Target, the plasmid stabilization system protein ParE from Cytophagales: MALNVIWTEEAKNSLSDIILYLEENWTEREIRKFFVRLEECVELIALNPQRAKDSLRKPNTKEFQHSVNTTIFYQYDEVNVVILKVWANAQNPDSL

Starting antibody Fv: VH: EVQLVESGGGLVQPGGSLRLSCAASGFTSPFYADHWVRQAPGKGLEWVASIIPLVSTTYYADSVKGRFTISADTSKNTAYLQMNSLRAEDTAVYYCARSGLISEAANAFEYWGQGTLVTVSS VL: DIQMTQSPSSLSASVGDRVTITCRASQSIGNNLAWYQQKPGKAPKLLIYSASSLHSGVPSRFSGSRSGTDFTLTISSLQPEDFATYYCQQVSYSTSTFGQGTKVEIK

This is the structural model for those sequences.
């Protein structure tokens, strides 16, 4: 059974920053691919939140690889998945 | 079945304010943009504002910047257009529309409401 | 700002005619163009997305094409229900611009 998905304000803000970067550097098609993959990742996380690796950066936190340069950080319990941040590697702009 | 329903139109004097609502039903994905498009009597379509509710990112046409504010309440599945400092040239039917960020229709405005009339007149 | 110049502003045609409406973008927009049909008193209806892709439920007599920044909507055999105003739109999840519209009247 899929857990409820909650987006923190930090997660929303980090996603907004990625969108702004993509708007300046990439096509509408590439931006759509980013969101398609993001929805797929969130669905996979909600169905099986334990599958991703544990974060070395934060205790009690999972890392799910969205793409080569983009990682989703989350926590979960028996009811909820809490999306904490969507992180893009600043060294490589090709994250789609 | 998906649906968008506008409300809040009416008659208002120049300089006045009005708040439009766009209630959405039947949609399941959080990855969408909501749009306001207006059409003055006998005229063409003019894009007004857009919002990506998930991240609260907003965009405005130059003609309304500083006067109009688009917002959304995702818990009510409703987008809003707050219109301030209204002018006669703002008189139009206001449509809300929705595009899916993940839809194969790309960013095209796939879904439309039936519109709500705003009349700005002395 | 991207401007969309649509032509003609109006046209009259008979049932069965081939109708062509053009739209030109002031700069490259790739395939990020949509076409809409609007009948009097109704909301616009999406016909074509991504310049040439037919939206679900739209009759196959409608087609779209692109050559550089020039875009064309074609109705291969005009039907009585095709009396409407047609709009092109440069599409984006951010800013957007519509053409001024083309009114198609049945003779």
């Amino acid at each position: 059974m899929a857990l409820n998905v909650i987006w923190t304000e930090e997660a929303k803000n980090s996603l907004s920053d990625i969108i702004l970067y993509l708007e300046e550097n990439w096509t509408e098609r590439e931006i759509r691919k980013f969101f398609v993959r993001l929805e797929e990742c969130v669905e996979l996380i909600a169905l099986n939140p334990q599958r991703a690796k544990d974060s070395l950066r934060k205790p009690n936190t999972k890392e799910f690889q969205h793409s080569v340069n983009t990682t989703i950080f989350y926590q979960y319990d028996e009811v909820n998945v809490v999306i904490l941040k969507v992180w893009a590697n600043a060294q490589n702009p090709d994250s789609l | 079945e998906v649906q968008l329903v506008e409300s809040g139109g009416g008659l208002v004097q120049p300089g006045g304010s009005l708040r439009l609502s766009c209630a959405a039903s039947g949609f399941t994905s959080p990855f969408y943009a909501d749009h306001w498009v207006r059409q003055a009597p006998g005229k063409g379509l003019e894009w007004v504002a857009s919002i990506i509710p998930l991240v609260s990112t907003t965009y405005y046409a130059d003609s309304v910047k500083g006067r109009f504010t688009i917002s959304a309440d995702t818990s009510k599945n409703t987008a809003y257009l707050q219109m301030n400092s209204l002018r006669a040239e703002d008189t139009a039917v206001y449509y809300c529309a929705r595009s899916g960020l993940i839809s194969e229709a790309a960013n095209a405005f796939e879904y439309w409401g039936q519109g709500t009339l705003v009349t700005v007149s002395s | 700002d991207i401007q969309m110049t649509q032509s003609p502003s109006s046209l009259s045609a008979s049932v069965g005619d081939r109708v062509t409406i053009t739209c030109r973008a002031s700069q490259s927009i790739g395939n990020n163009l949509a076409w809409y049909q609007q009948k009097p008193g109704k909301a616009p209806k999406l016909l074509i997305y991504s310049a040439s892709s037919l939206h679900s439920g739209v009759p196959s007599r409608f087609s779209g094409s692109r050559s550089g920044t020039d875009f064309t909507l074609t109705i291969s055999s005009l039907q009585p229900e095709d009396f409407a105003t047609y709009y092109c739109q440069q599409v984006s999840y951010s800013t957007s611009t519509f053409g001024q519209g083309t009114k198609v009247e049945i003779k």

The site was largely helical. It combined hydrophobic target residues, including L15, I19, L20, F35, V36, L38 and the strand residue W7, with the acidic E23, E28 and E39 and the basic K12 and R32. At the outset, the heavy-chain loops covered much of the hydrophobic surface, while the light chain met target E23, E28 and I31.

Binder residues are marked heavy or light, and numbering runs sequentially along each chain. Each step was compared with the parent, the best design up to that point. All structures and effects on binding were computed, not measured.

## Step 1: heavy 57

With heavy T57→I, predicted binding came out far stronger than for the starting design. In CDR-H2, threonine had hydrogen-bonded to target S16. Isoleucine gave up that bond but lay against S16, I19 and L20. Covering this largely aliphatic helical surface was probably worth more than a hydrogen bond that water could also supply. The variant became the parent.

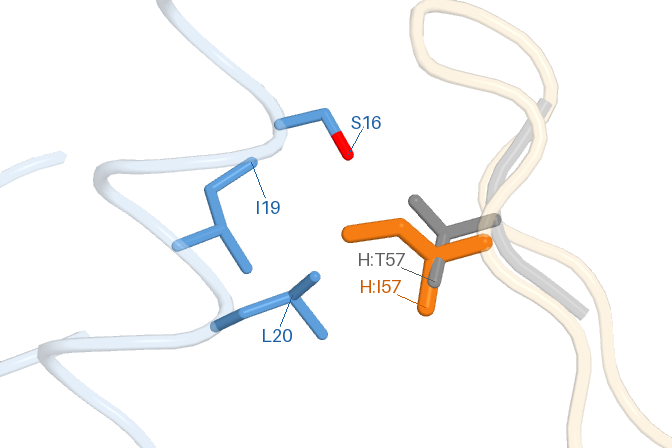
Heavy T57→I, with the old side chain in gray, the new one in orange and target S16, I19 and L20 in blue. Here and below, any dashes link polar atoms that lie close in one sampled model; the text counts only contacts that most of the models share.

## Step 2: heavy 102

Heavy I102→W greatly weakened predicted affinity and was dropped. Both side chains reached from CDR-H3 to target F35, V36 and E39, but with tryptophan the backbone hydrogen bonds linking heavy 102 and heavy S103 to target R32 disappeared. The bulky indole may have kept the loop from settling against the helix.

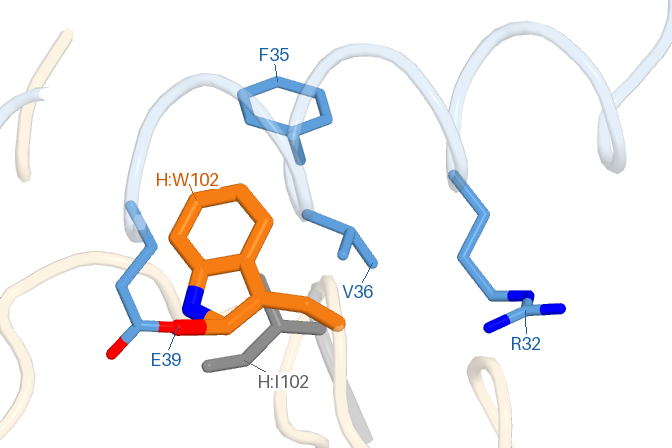
Heavy I102→W beside target R32, F35, V36 and E39.

## Step 3: heavy 28, 54, 55 and 102

Given heavy T28→N + L54→F + V55→I + I102→T, the binder was expected to bind about as well as the parent, which was retained. Heavy 28 had no stable contact in either form. Heavy F54 added target K12 to W7 and L15, and heavy I55 kept valine's partners. Heavy T102 preserved the backbone bond to target R32 but let go of E39, while heavy F31 lost target W7. Small gains and losses may have cancelled.

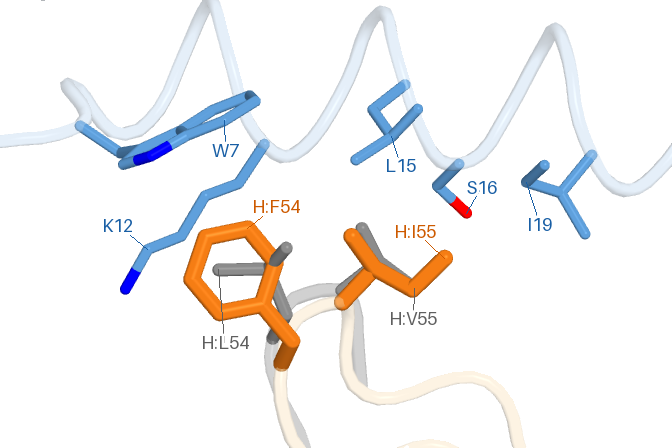
Heavy V55→I + L54→F beside target W7, K12, L15, S16 and I19.

## Step 4: heavy 59 and 103, light 92 and 93

Carrying heavy Y59→W + heavy S103→H + light S92→V + light Y93→W, the modelled binder bound far less readily. It also docked differently. Heavy 59 exchanged its hydrogen bond to target E23 for contact with K12, light 92 left target E28 for L20, and light 93 moved from target E23, E28 and I31 to I19. Heavy 103 left target R32, bonding to the backbone of E23 and W26 and touching E28 and I31. No single swap could be blamed, and none was kept.

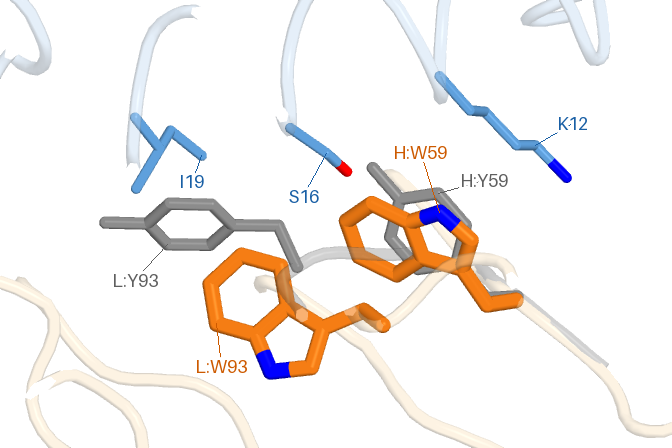
Light Y93→W + heavy Y59→W near target K12, S16 and I19, with the old binder superimposed on the new pose.

## Step 5: heavy 103

Relative to the parent, heavy S103→G showed essentially no change in predicted affinity. The backbone hydrogen bond to target R32 vanished, as did the bond from heavy S29 to target E39 and the contacts of heavy V55 with target K12 and I19. The contacts did not explain why these losses cost so little. Serine stayed.

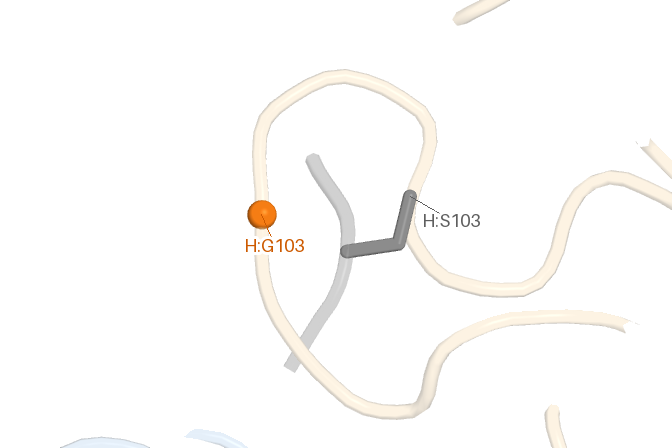
Heavy S103→G, with no target residue near enough to be drawn.

## Step 6: heavy 55 and 104, light 32 and 93

The computed effect of heavy V55→A + heavy E104→Y + light N32→T + light Y93→D was strongly unfavorable, and the set was discarded. In the parent, heavy V55 had covered target K12, L15, S16 and I19, and light Y93 had rested on target E23, E28 and I31. Heavy E104 and light N32 had only grazed the target. The variant could not be placed reliably, so lost packing and repulsion between aspartate and the target's glutamates remained conjectures.

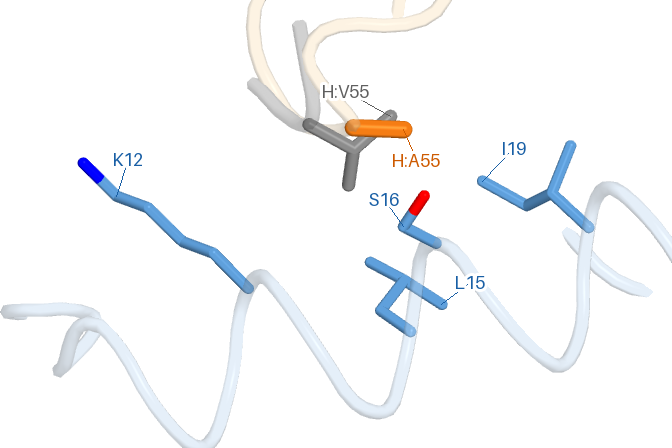
Heavy V55→A near target K12, L15, S16 and I19, with the variant superimposed on the parent's pose.

## Step 7: heavy 103

With heavy S103→L, predicted binding came out far weaker, and the parent stood. Leucine found no lasting partner, the backbone bond to target R32 was lost, heavy V55 left target K12, and heavy N107 no longer bonded to target E28. Since glycine had shed the R32 bond without penalty, poorly accommodated bulk was the likelier cause.

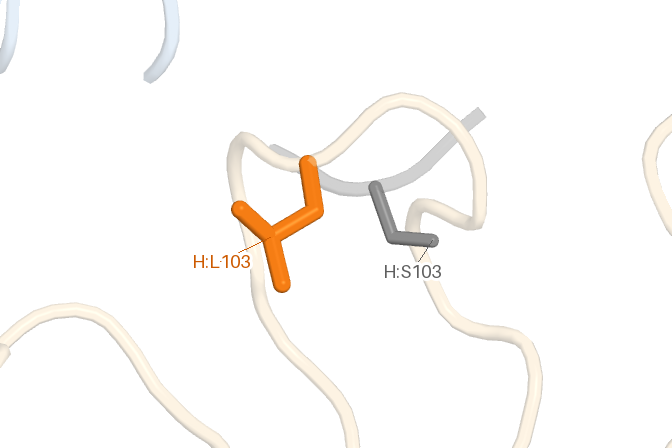
Heavy S103→L, with no target residue close enough to appear.

## Step 8: heavy 107

Heavy N107→P improved predicted affinity and was carried forward. This CDR-H3 asparagine had hydrogen-bonded to target E28, whereas proline rested against it. E28 also lost its bond to light S92 and gained one to light N32. Proline restricts the backbone and may have steadied the loop in a suitable shape.

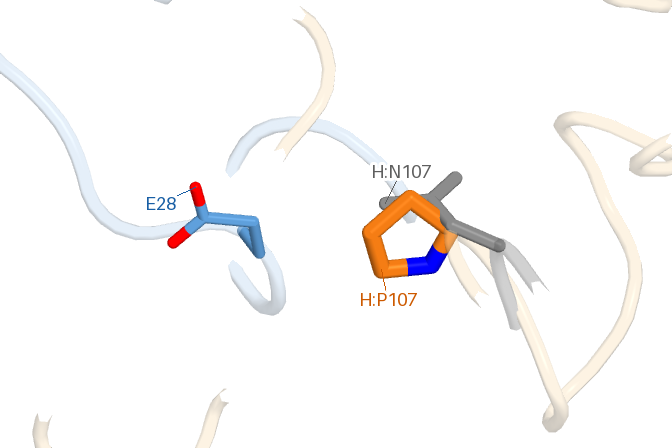
Heavy N107→P beside target E28.

## Step 9: heavy 55

Given heavy V55→Y, the binder was expected to bind far worse. Tyrosine reached target W7, F35 and L38, keeping only L15 of valine's partners, and the pose shifted. Despite new contacts elsewhere, heavy F31 lost target W7 and L38, and heavy S29 lost its bond to target E39. The ring apparently competed for surface that heavy F31 already covered. Valine was retained.

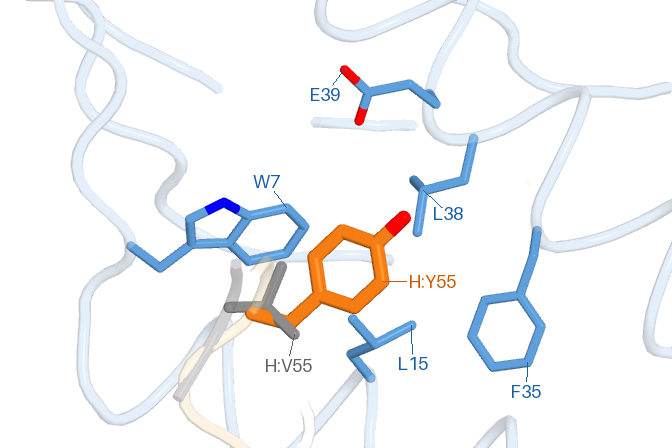
Heavy V55→Y near target W7, L15, F35, L38 and E39, with the old binder superimposed on the new pose.

## Step 10: heavy 100, 102 and 106, light 93

Carrying heavy G100→I + heavy I102→H + heavy A106→F + light Y93→L, the modelled binder bound more readily and became the parent. Heavy 100 still made no stable contact. Heavy H102 stayed on target F35, V36 and E39 without the backbone bond to R32. Heavy F106 reached target E28, I31 and R32, where alanine had no steady hold, and light 93 traded its packing for a backbone hydrogen bond to target E28.

Elsewhere, heavy F31 gained target V42, while heavy Y59 leaned on target E23 and light S94 bonded to it. The benefit could be credited only to the set.

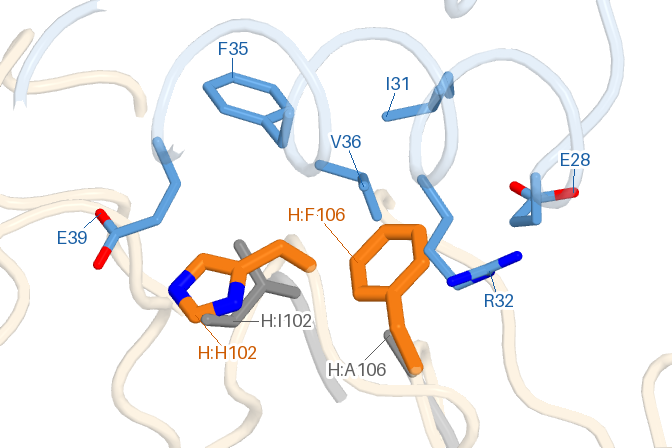
Heavy I102→H + A106→F beside target E28, I31, R32, F35, V36 and E39.

## Step 11: heavy 59

Relative to the parent, heavy Y59→N showed a loss of predicted affinity and was set aside. The CDR-H2 tyrosine had both touched and hydrogen-bonded to target E23. Asparagine, presumably too short, did neither. The bond from light N32 to target E28 also lapsed into simple contact.

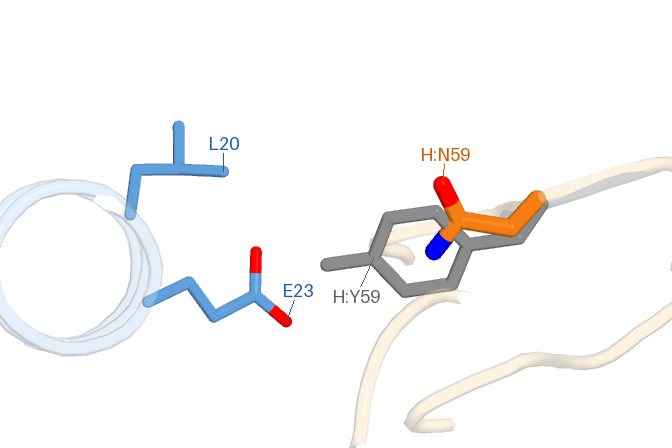
Heavy Y59→N beside target L20 and E23.

## Step 12: heavy 57

The computed effect of heavy I57→W was strongly unfavorable. Tryptophan still covered target I19 and L20 and even hydrogen-bonded to S16, but neighboring heavy Y59 lost its hold on target E23. The large ring plausibly crowded that neighbor, and isoleucine stayed.

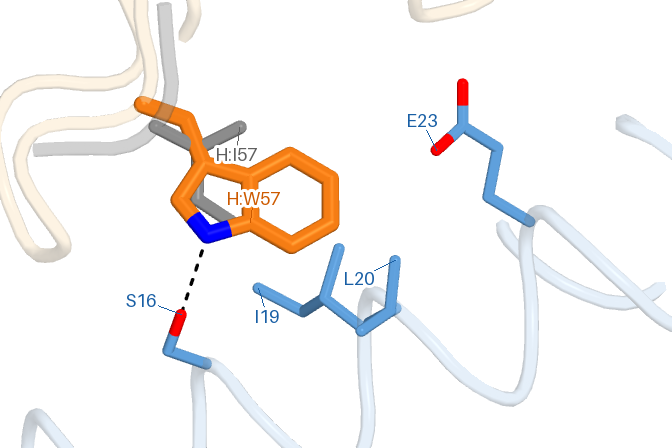
Heavy I57→W beside target S16, I19, L20 and E23.

## Step 13: heavy 31 and 55, light 92 and 93

With heavy F31→R + heavy V55→A + light S92→T + light L93→A, predicted binding came out far weaker. No dependable pose emerged, and the parent was kept. Heavy F31, in CDR-H1, had spanned target W7, F35, L38, E39 and V42, and heavy V55 had covered the patch around target L15. Light S92 had only brushed target E28, to which light L93 bonded. Putting a charge on a mostly hydrophobic patch while trimming nearby packing may have hurt, though no swap was isolated.

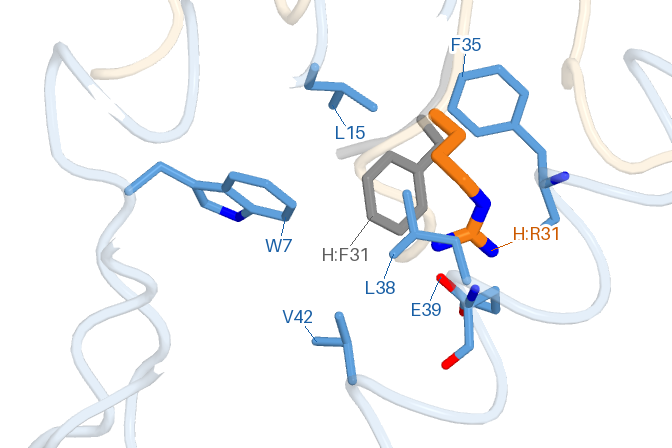
Heavy F31→R near target W7, L15, F35, L38, E39 and V42, with the variant superimposed on the parent's pose.

## Step 14: heavy 106

Heavy F106→N left predicted affinity about as it was and was not adopted. Asparagine gave up target E28 and I31 but stayed against R32, adding a backbone hydrogen bond there. Light S94 gained packing against target E23, and light N32 touched target E28 without bonding. The aromatic ring appeared replaceable.

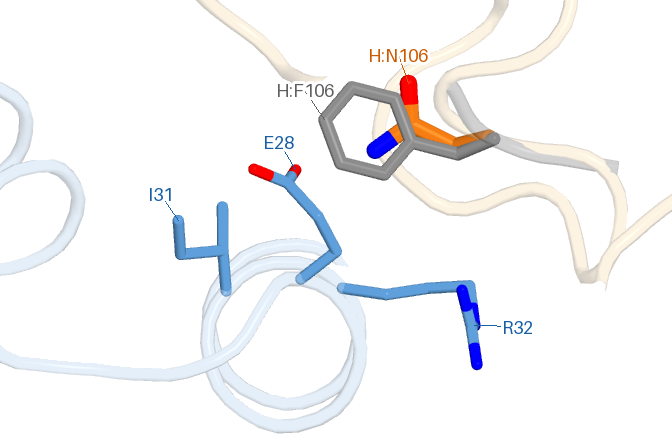
Heavy F106→N beside target E28, I31 and R32.

## Step 15: heavy 106

Given heavy F106→A, the binder was expected to bind much as before, and the parent remained. Alanine kept only target R32, and light N32 again traded its bond to target E28 for simple contact. Phenylalanine's broad footprint thus seemed to add little, suggesting that the gain in step 10 owed more to the other swaps.

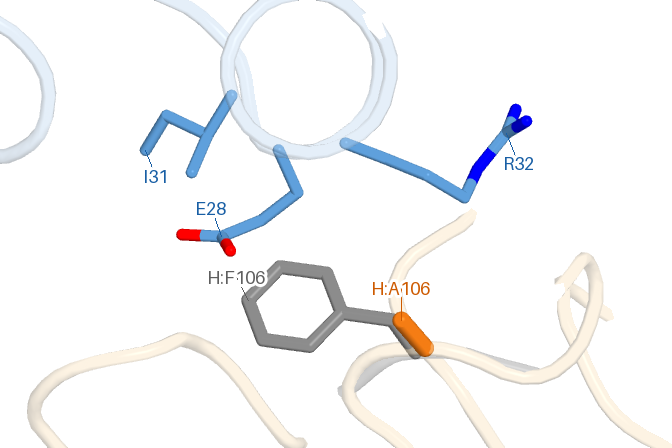
Heavy F106→A beside target E28, I31 and R32.

## The resulting design

The best design came from step 10 and carried heavy T57→I + G100→I + I102→H + A106→F + N107→P together with light Y93→L. Its interface was modelled with confidence, and its predicted binding was far stronger than at the start.

Final sequence: VH: EVQLVESGGGLVQPGGSLRLSCAASGFTSPFYADHWVRQAPGKGLEWVASIIPLVSITYYADSVKGRFTISADTSKNTAYLQMNSLRAEDTAVYYCARSILHSEAFPAFEYWGQGTLVTVSS VL: DIQMTQSPSSLSASVGDRVTITCRASQSIGNNLAWYQQKPGKAPKLLIYSASSLHSGVPSRFSGSRSGTDFTLTISSLQPEDFATYYCQQVSLSTSTFGQGTKVEIK

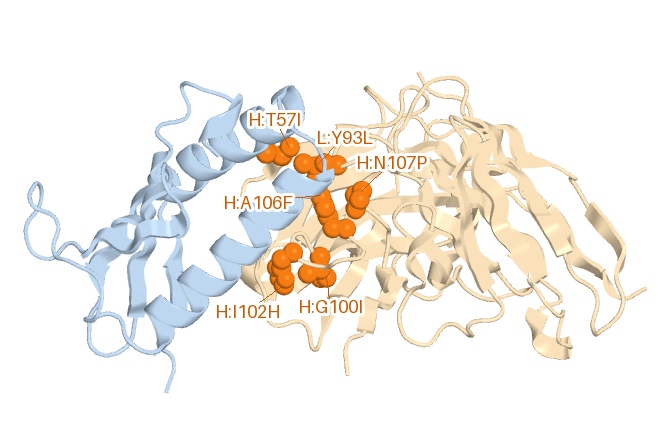
The final complex, with the target in pale blue, the binder in pale orange and side chains that differ from the start as orange spheres.

The predictions favored moderately sized hydrophobic side chains on the target helix bearing L15, I19 and L20: isoleucine at heavy 57, the clearest single gain, and valine or perhaps isoleucine at heavy 55. They also favored a tyrosine at heavy 59, long enough to bond to target E23, and proline at heavy 107 beside target E28. The better designs kept heavy F31, heavy L101 and a medium-sized heavy 102 around target F35, with light-chain hydrogen bonds to the acidic edge, although most of these contacts were not tested singly. Heavy 106 tolerated aromatic, polar and small side chains alike.

The swaps to avoid were chiefly those that added bulk: tyrosine at heavy 55, tryptophan at heavy 57 or 102, and leucine at heavy 103, where serine or glycine sufficed. Each was predicted to weaken binding greatly, and each cost other binder residues contacts they had already made.